# Substitutions in a minibinder against a clostridial DUF3870 protein

Target, a DUF3870 domain-containing protein from Clostridia: MKYTTNTTYIVGNSKSQQNNPITHVYGAFFIAFVIDNDTEEIIDVECNSILPLTNDFIKTIFIGKSIRYDFDHLKAEVEKRYLGSSQKAILVAFKDAQKKYTDVKSGKDIQL

Starting minibinder, 68 residues: GLMTRAQQRALVDRLLDEAPPDAGQDDFMLTVYDAITKLGDARVDSMMLMVLGYERFSERQAERRAAQ

In silico complex, binder last:
Amino acid sequence: MKYTTNTTYIVGNSKSQQNNPITHVYGAFFIAFVIDNDTEEIIDVECNSILPLTNDFIKTIFIGKSIRYDFDHLKAEVEKRYLGSSQKAILVAFKDAQKKYTDVKSGKDIQL
Amino acid sequence: GLMTRAQQRALVDRLLDEAPPDAGQDDFMLTVYDAITKLGDARVDSMMLMVLGYERFSERQAERRAAQ
């Protein structure tokens, strides 16, 4: 199933994406979200985990939730159900994506 | 109005001072994002505050290691 043209792709990172002479792209934790533009719901999600199981699992938490409004609910679910070392990185990556998304929708410049 | 760079650095340093001593970088950055949400873009430059958050956390960790 292809995503419609009425969707937005946003990536959130758990570390700063600063340019420097050695590293242009960090080997940082990141999550990609596909957002329905009308509902602002997450319709798909994937992080840079080595394990496909991790991505299958985080879909059960994030799909159907609002990128704009549901951080507190998502935080509770991640803290309760995701007992891996990237637990807090997931939450930071979500907040980063949320900020980028809200900035774009309000017409502000963002650093992708 | 919009906080200056010096004011935003002071805010980040205050957040670091208040953070639990065992807080990791991800825990700290969650507090930075919370501050961005609460203060809003009229008060903070969110990109500057995020960059300062990462930079100051890393510097404090390096200082801690050097002191040991």

The site is a lysine-rich helical face of the target, running from K88 to D103 and flanked by the segments around K15 and K108. Binder helix 2 lays D26, M29 and L30 against the target's nonpolar V92, while helix 3 reaches target K15, K99 and Q111. All structures here are models, so every effect on binding is a prediction rather than a measurement.

Substitutions always refer to the binder. Each mutant is made from and compared with the current lead, initially the starting design.

Mutant 1. D26W/D41W is computed to be unfavorable. In the lead, D26 nestles against target K88, A89 and V92 and hydrogen-bonds to the A89 backbone, while loop residue D41 forms salt bridges with target K99 and K108. The mutant cannot be placed reliably on the target. Added bulk or lost charge at either position could be responsible.

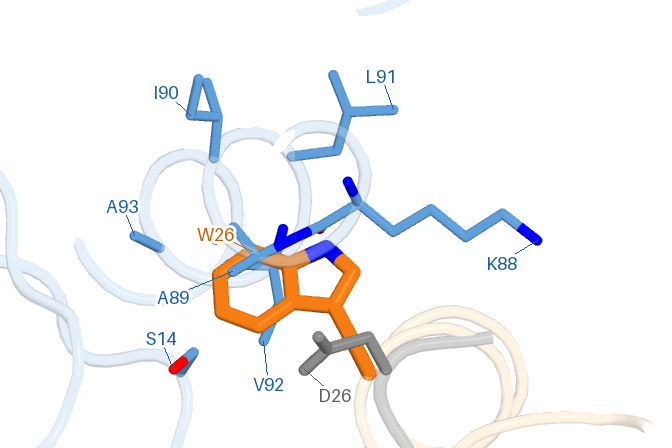
D26W laid onto the lead's pose near target K88, A89 and V92, with the old side chain gray, the new one orange and target residues blue. Each close-up shows one of several predicted models, with close polar atoms joined by dashes; the text goes by what most predictions agree on, which may be fewer bonds.

Mutant 2. With Y33D/E55Q, predicted binding is reduced, and no dependable pose emerges. Y33 on helix 2 lies against target K95 and D96 and hydrogen-bonds to D96, whereas E55 on helix 3 only grazes target Q18. Position 33 is the likelier cause, since aspartate removes the ring and would face another acid.

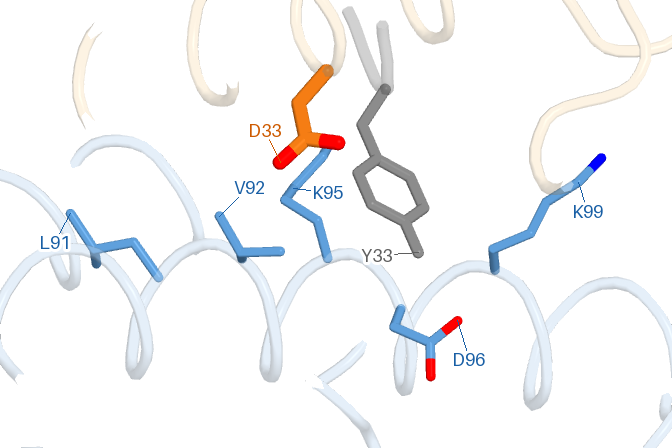
Y33D beside target V92, K95, D96 and K99.

Mutant 3. D41P underperforms in silico, and its placement is uncertain. Proline cannot keep the salt bridges to target K99 and K108, and it also restricts the loop backbone. Either change may be costly given the other contacts this lead has.

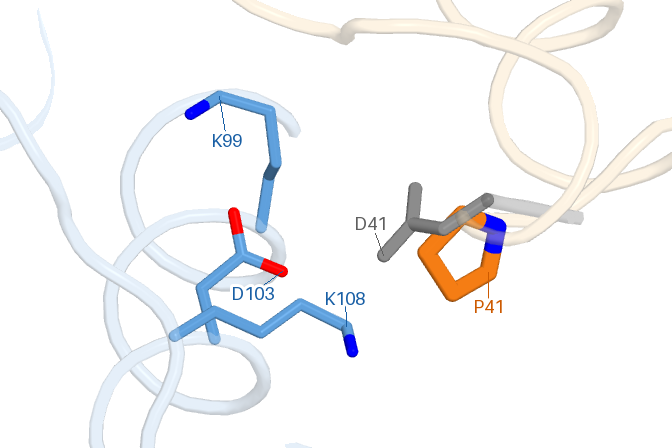
D41P with target K99, D103 and K108.

Mutant 4. S46Q/V51S gives a predicted loss. On helix 3, S46 rests against target K99 and V51 makes only glancing contact with target Q18. Glutamine may be too long for the space serine occupies, but without a trustworthy model of the mutant this is conjecture.

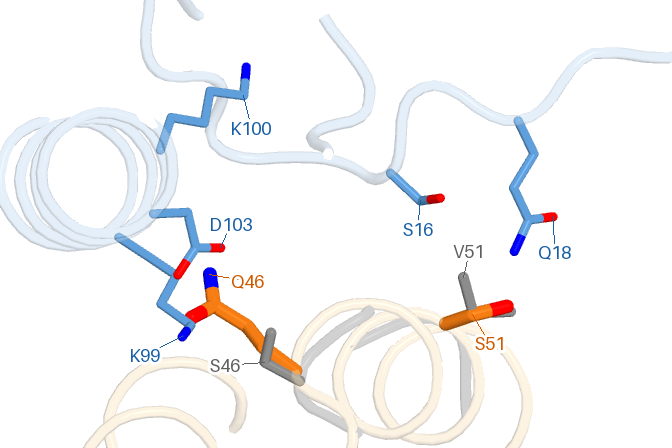
S46Q/V51S laid onto the lead's pose near target Q18, K99 and D103.

Mutant 5. T37D gives a large predicted gain. Threonine at this helix 2 position hardly reaches target K95, whereas aspartate forms a salt bridge with it. The new charge pair appears to outweigh the loss of binder I36 packing on target K99, of D41 packing on target K108, and of the hydrogen bond from Y54 to the target K15 backbone. This mutant becomes the current lead.

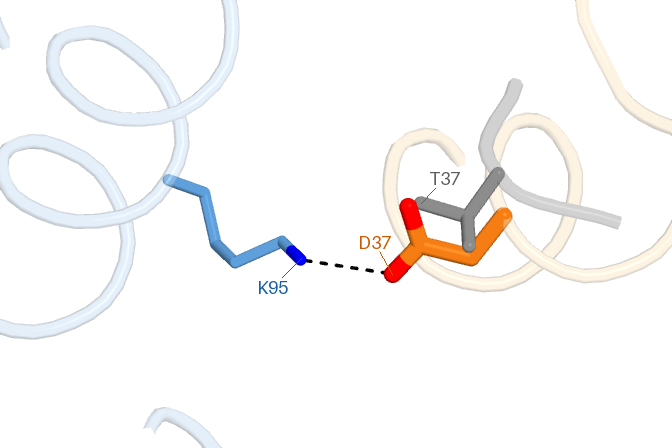
T37D and target K95.

Mutant 6. The predicted effect of Y33N/S46Q is strongly negative, and the model settles on no clear pose. Asparagine can form hydrogen bonds but lacks the reach and broad surface that tyrosine offers target K95 and D96. S46Q again alters a contact with target K99, so the two effects cannot be separated.

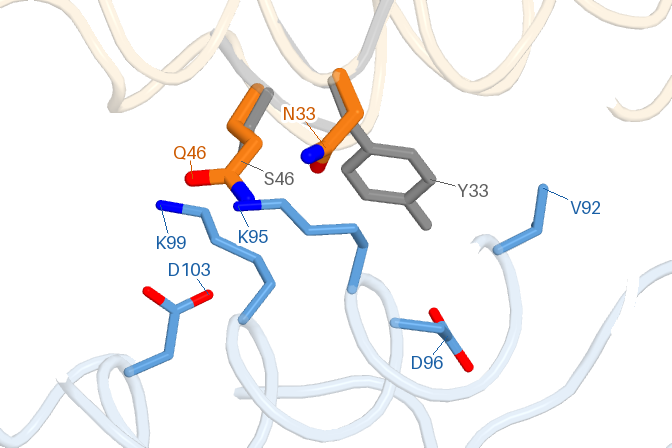
Y33N/S46Q laid onto the lead's pose near target K95, D96 and K99.

Mutant 7. Q25S/L30D is computed to be highly unfavorable. Q25 only skims target K15, S16 and Q17, but L30 covers target L91 and V92. No reliable complex is obtained, plausibly because burying a carboxylate against these nonpolar residues strips away its water and offers nothing in return.

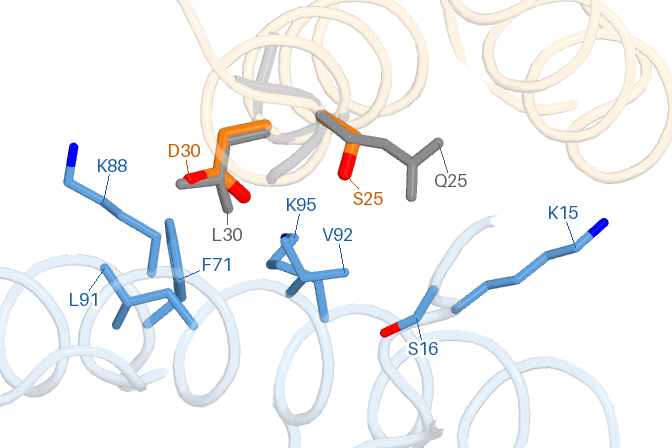
Q25S/L30D laid onto the lead's pose near target K15, S16, L91 and V92.

Mutant 8. For D37Q/D41V, predicted binding is sharply reduced, with the binder's position left unresolved. Both new side chains are neutral, which rules out the salt bridges from position 37 to target K95 and from position 41 to target K99 and K108. The result fits the value of D37 seen in mutant 5, although valine may contribute.

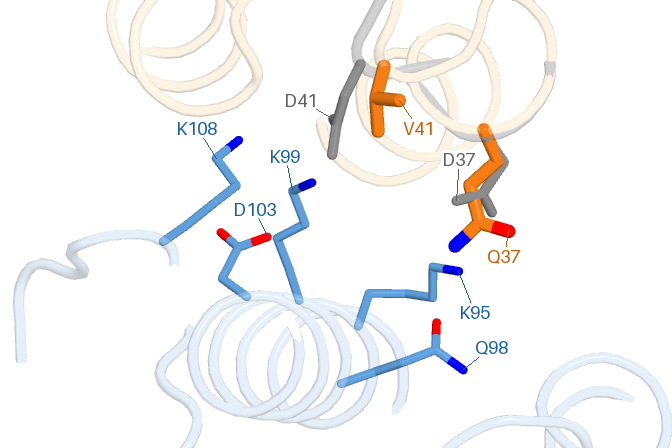
D37Q/D41V laid onto the lead's pose near target K95, K99 and K108.

Mutant 9. Q25F/L30F underperforms by a wide margin in silico and yields no convincing pose. Phenylalanine keeps position 30 hydrophobic, but its rigid ring may not fit where leucine meets target L91 and V92. The other ring replaces a glutamine at the edge of the site and could also interfere.

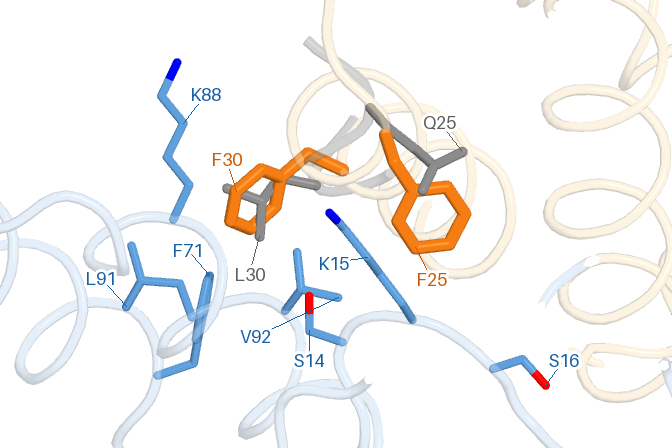
Q25F/L30F with target K15, S16, L91 and V92.

Mutant 10. With M47N/V51D, predicted binding is improved. M47 leaned on target Q111, whereas N47 hydrogen-bonds to target K99. Binder M50 now also packs against that lysine, and D41 loses its salt bridge to it. Position 51 has no stable target contact before or after, though an acid may suit the lysine-rich surroundings. The rearrangement around K99 is a plausible explanation, but neither substitution is tested alone. Both pass into the current lead.

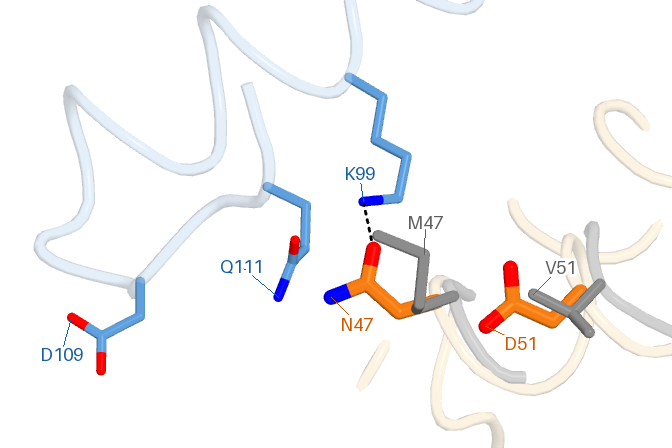
M47N/V51D with target K99, D109 and Q111.

Mutant 11. D41W/N47W brings a large predicted loss. W41 lies against target K99 and T102 and makes a backbone hydrogen bond to target K108, while W47 rests on target Q111. Gone are the salt bridge from D41 to K108 and the hydrogen bond from N47 to K99. Aromatic packing seems a poor replacement for polar pairing in this region.

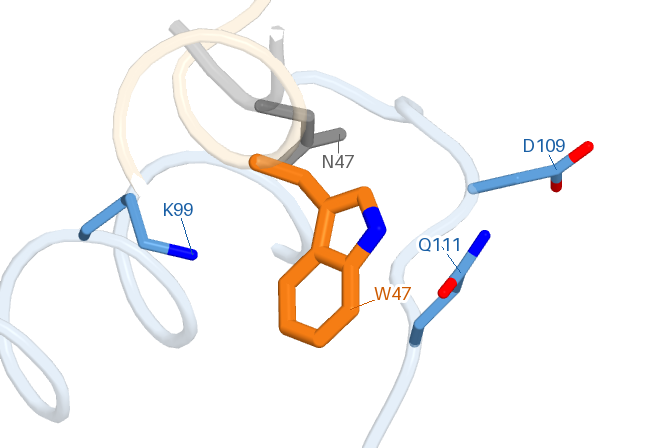
N47W with target K99, D109 and Q111.

Mutant 12. Q25L/D27E is computed to be strongly unfavorable. The binder adopts a different pose, in which E27 contacts target K15 and L25 brushes target D96. The packing and salt bridge between D27 and target K88 disappear. Glutamate keeps the charge, so side-chain length may matter here, although Q25L could also drive the shift.

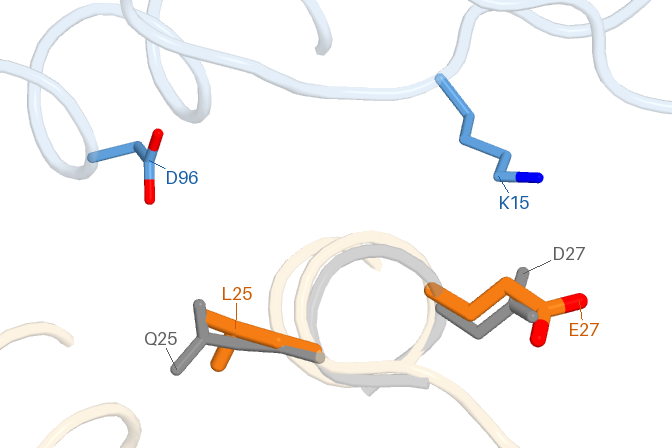
Q25L/D27E near target K15 and D96, with the lead laid onto the new pose.

Mutant 13. D26L greatly reduces predicted binding and leaves the pose undetermined. In the current lead, D26 hydrogen-bonds to target S14, S16 and the A89 backbone while fitting against K88, A89 and V92. Leucine is similarly branched but cannot accept hydrogen bonds, which suggests that this pocket needs a compact polar group.

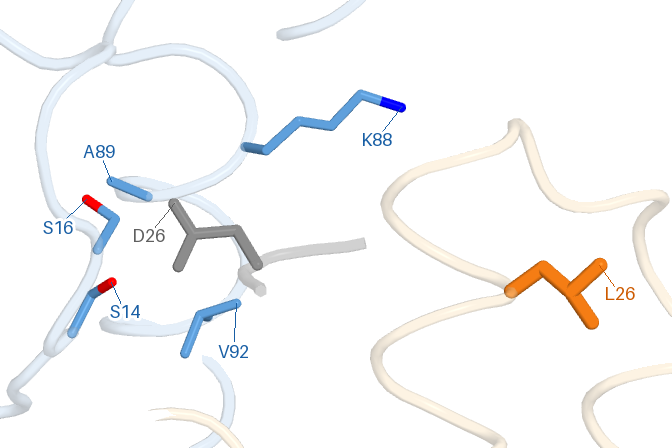
D26L laid onto the lead's pose among target S14, S16, K88, A89 and V92.

Mutant 14. For D27H/L30F, the predicted effect is markedly negative. The binder sits differently: F30 gives up target L91 and touches K15, S16, K88, A89 and V92, while H27 loses the salt bridge to target K88 and scarcely reaches K15. As in mutant 9, L30F has a partner substitution, so its own cost is unclear.

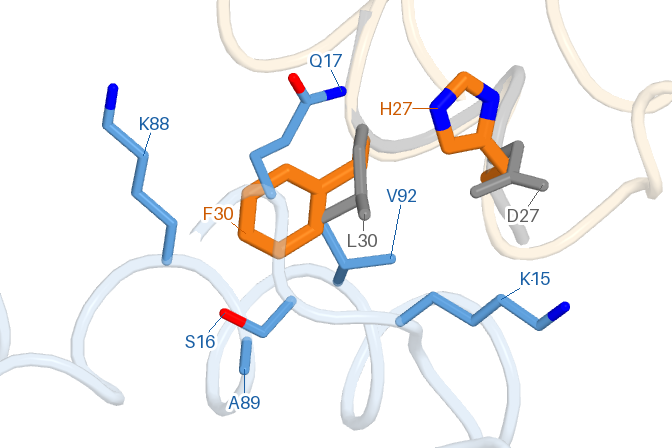
D27H/L30F near target K15, K88 and V92, with the lead laid onto the new pose.

Mutant 15. N47Y/M50Y underperforms in silico. Y47 packs against target I110 and Q111 and hydrogen-bonds to the Q111 backbone, and Y50 turns to target K15. Both positions thereby leave target K99. Binder D41 regains its salt bridge to that lysine, apparently without making up the difference.

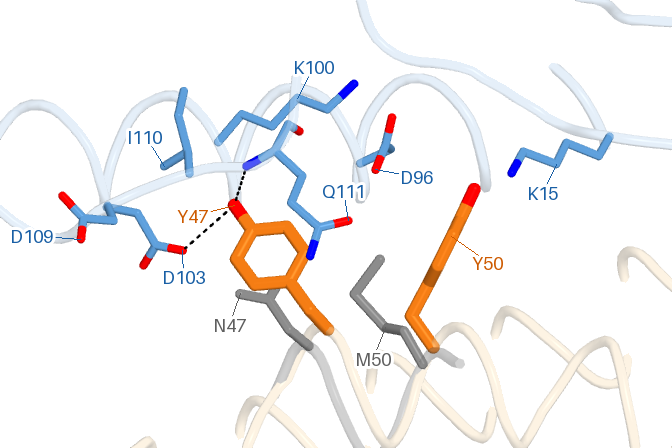
N47Y/M50Y with target K15, I110 and Q111.

Mutant 16. D41P/M50V is computed to be favorable. P41 makes no lasting target contact, giving up a salt bridge to target K108 but also removing a negative charge near target D103. V50 keeps the packing on target K99, and binder M29, Y33 and N47 gain packing on target V92, K99 and Q111, respectively. D41P alone was a predicted loss in mutant 3, when D41 still paired with K99. The aspartate may be dispensable now that N47 engages that lysine, or M50V may outweigh its loss. Both substitutions are kept.

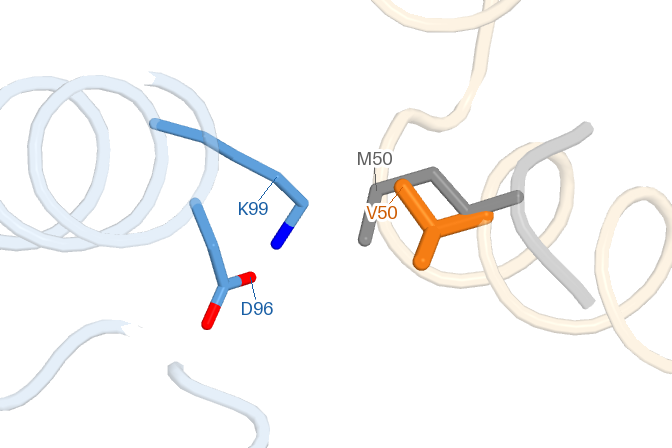
M50V with target D96 and K99.

The best design overall is mutant 16, which carries T37D/D41P/M47N/M50V/V51D. Its interface is modeled with confidence, and its predicted binding is greatly improved over the start.

Final sequence: GLMTRAQQRALVDRLLDEAPPDAGQDDFMLTVYDAIDKLGPARVDSNMLVDLGYERFSERQAERRAAQ

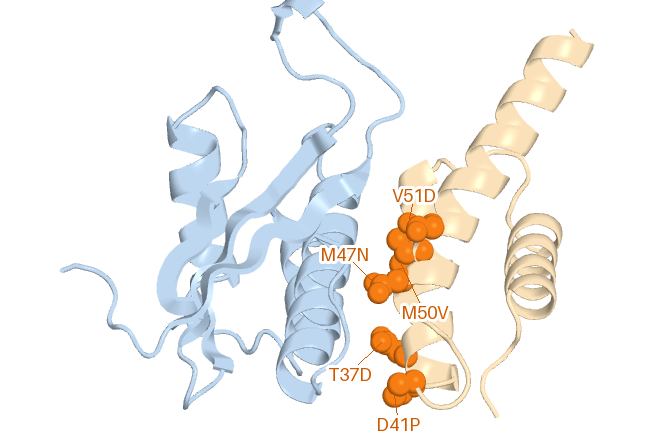
The final complex, with the target pale blue, the binder pale orange and side chains that differ from the start as orange spheres.

On binder helix 2, the predictions favor short acids around a hydrophobic center. D26 hydrogen-bonds to target S14 and the A89 backbone, D27 pairs with target K88, and D37 pairs with target K95, the only predicted gain traced to a single substitution. Between them, aliphatic M29 and L30 cover the target's L91 and V92 patch, and Y33 supplies a ring for packing and a hydrogen bond to target D96.

On helix 3, they favor compact side chains around target K99: serine at 46, asparagine at 47 and valine at 50. In the final model, binder D51 also hydrogen-bonds to target Q111, and Y54 holds target K15. Proline at loop position 41 is accepted in this setting, though not in the starting design.

The predictions argue against hydrophobic residues at 26, replacing the aspartates at 27 or 37, a charge or ring at 30, small polar residues at 33, glutamine at 46, and large aromatics at 41, 47 or 50. Apart from position 26, these cautions rest on paired substitutions, so they are less certain for any one position.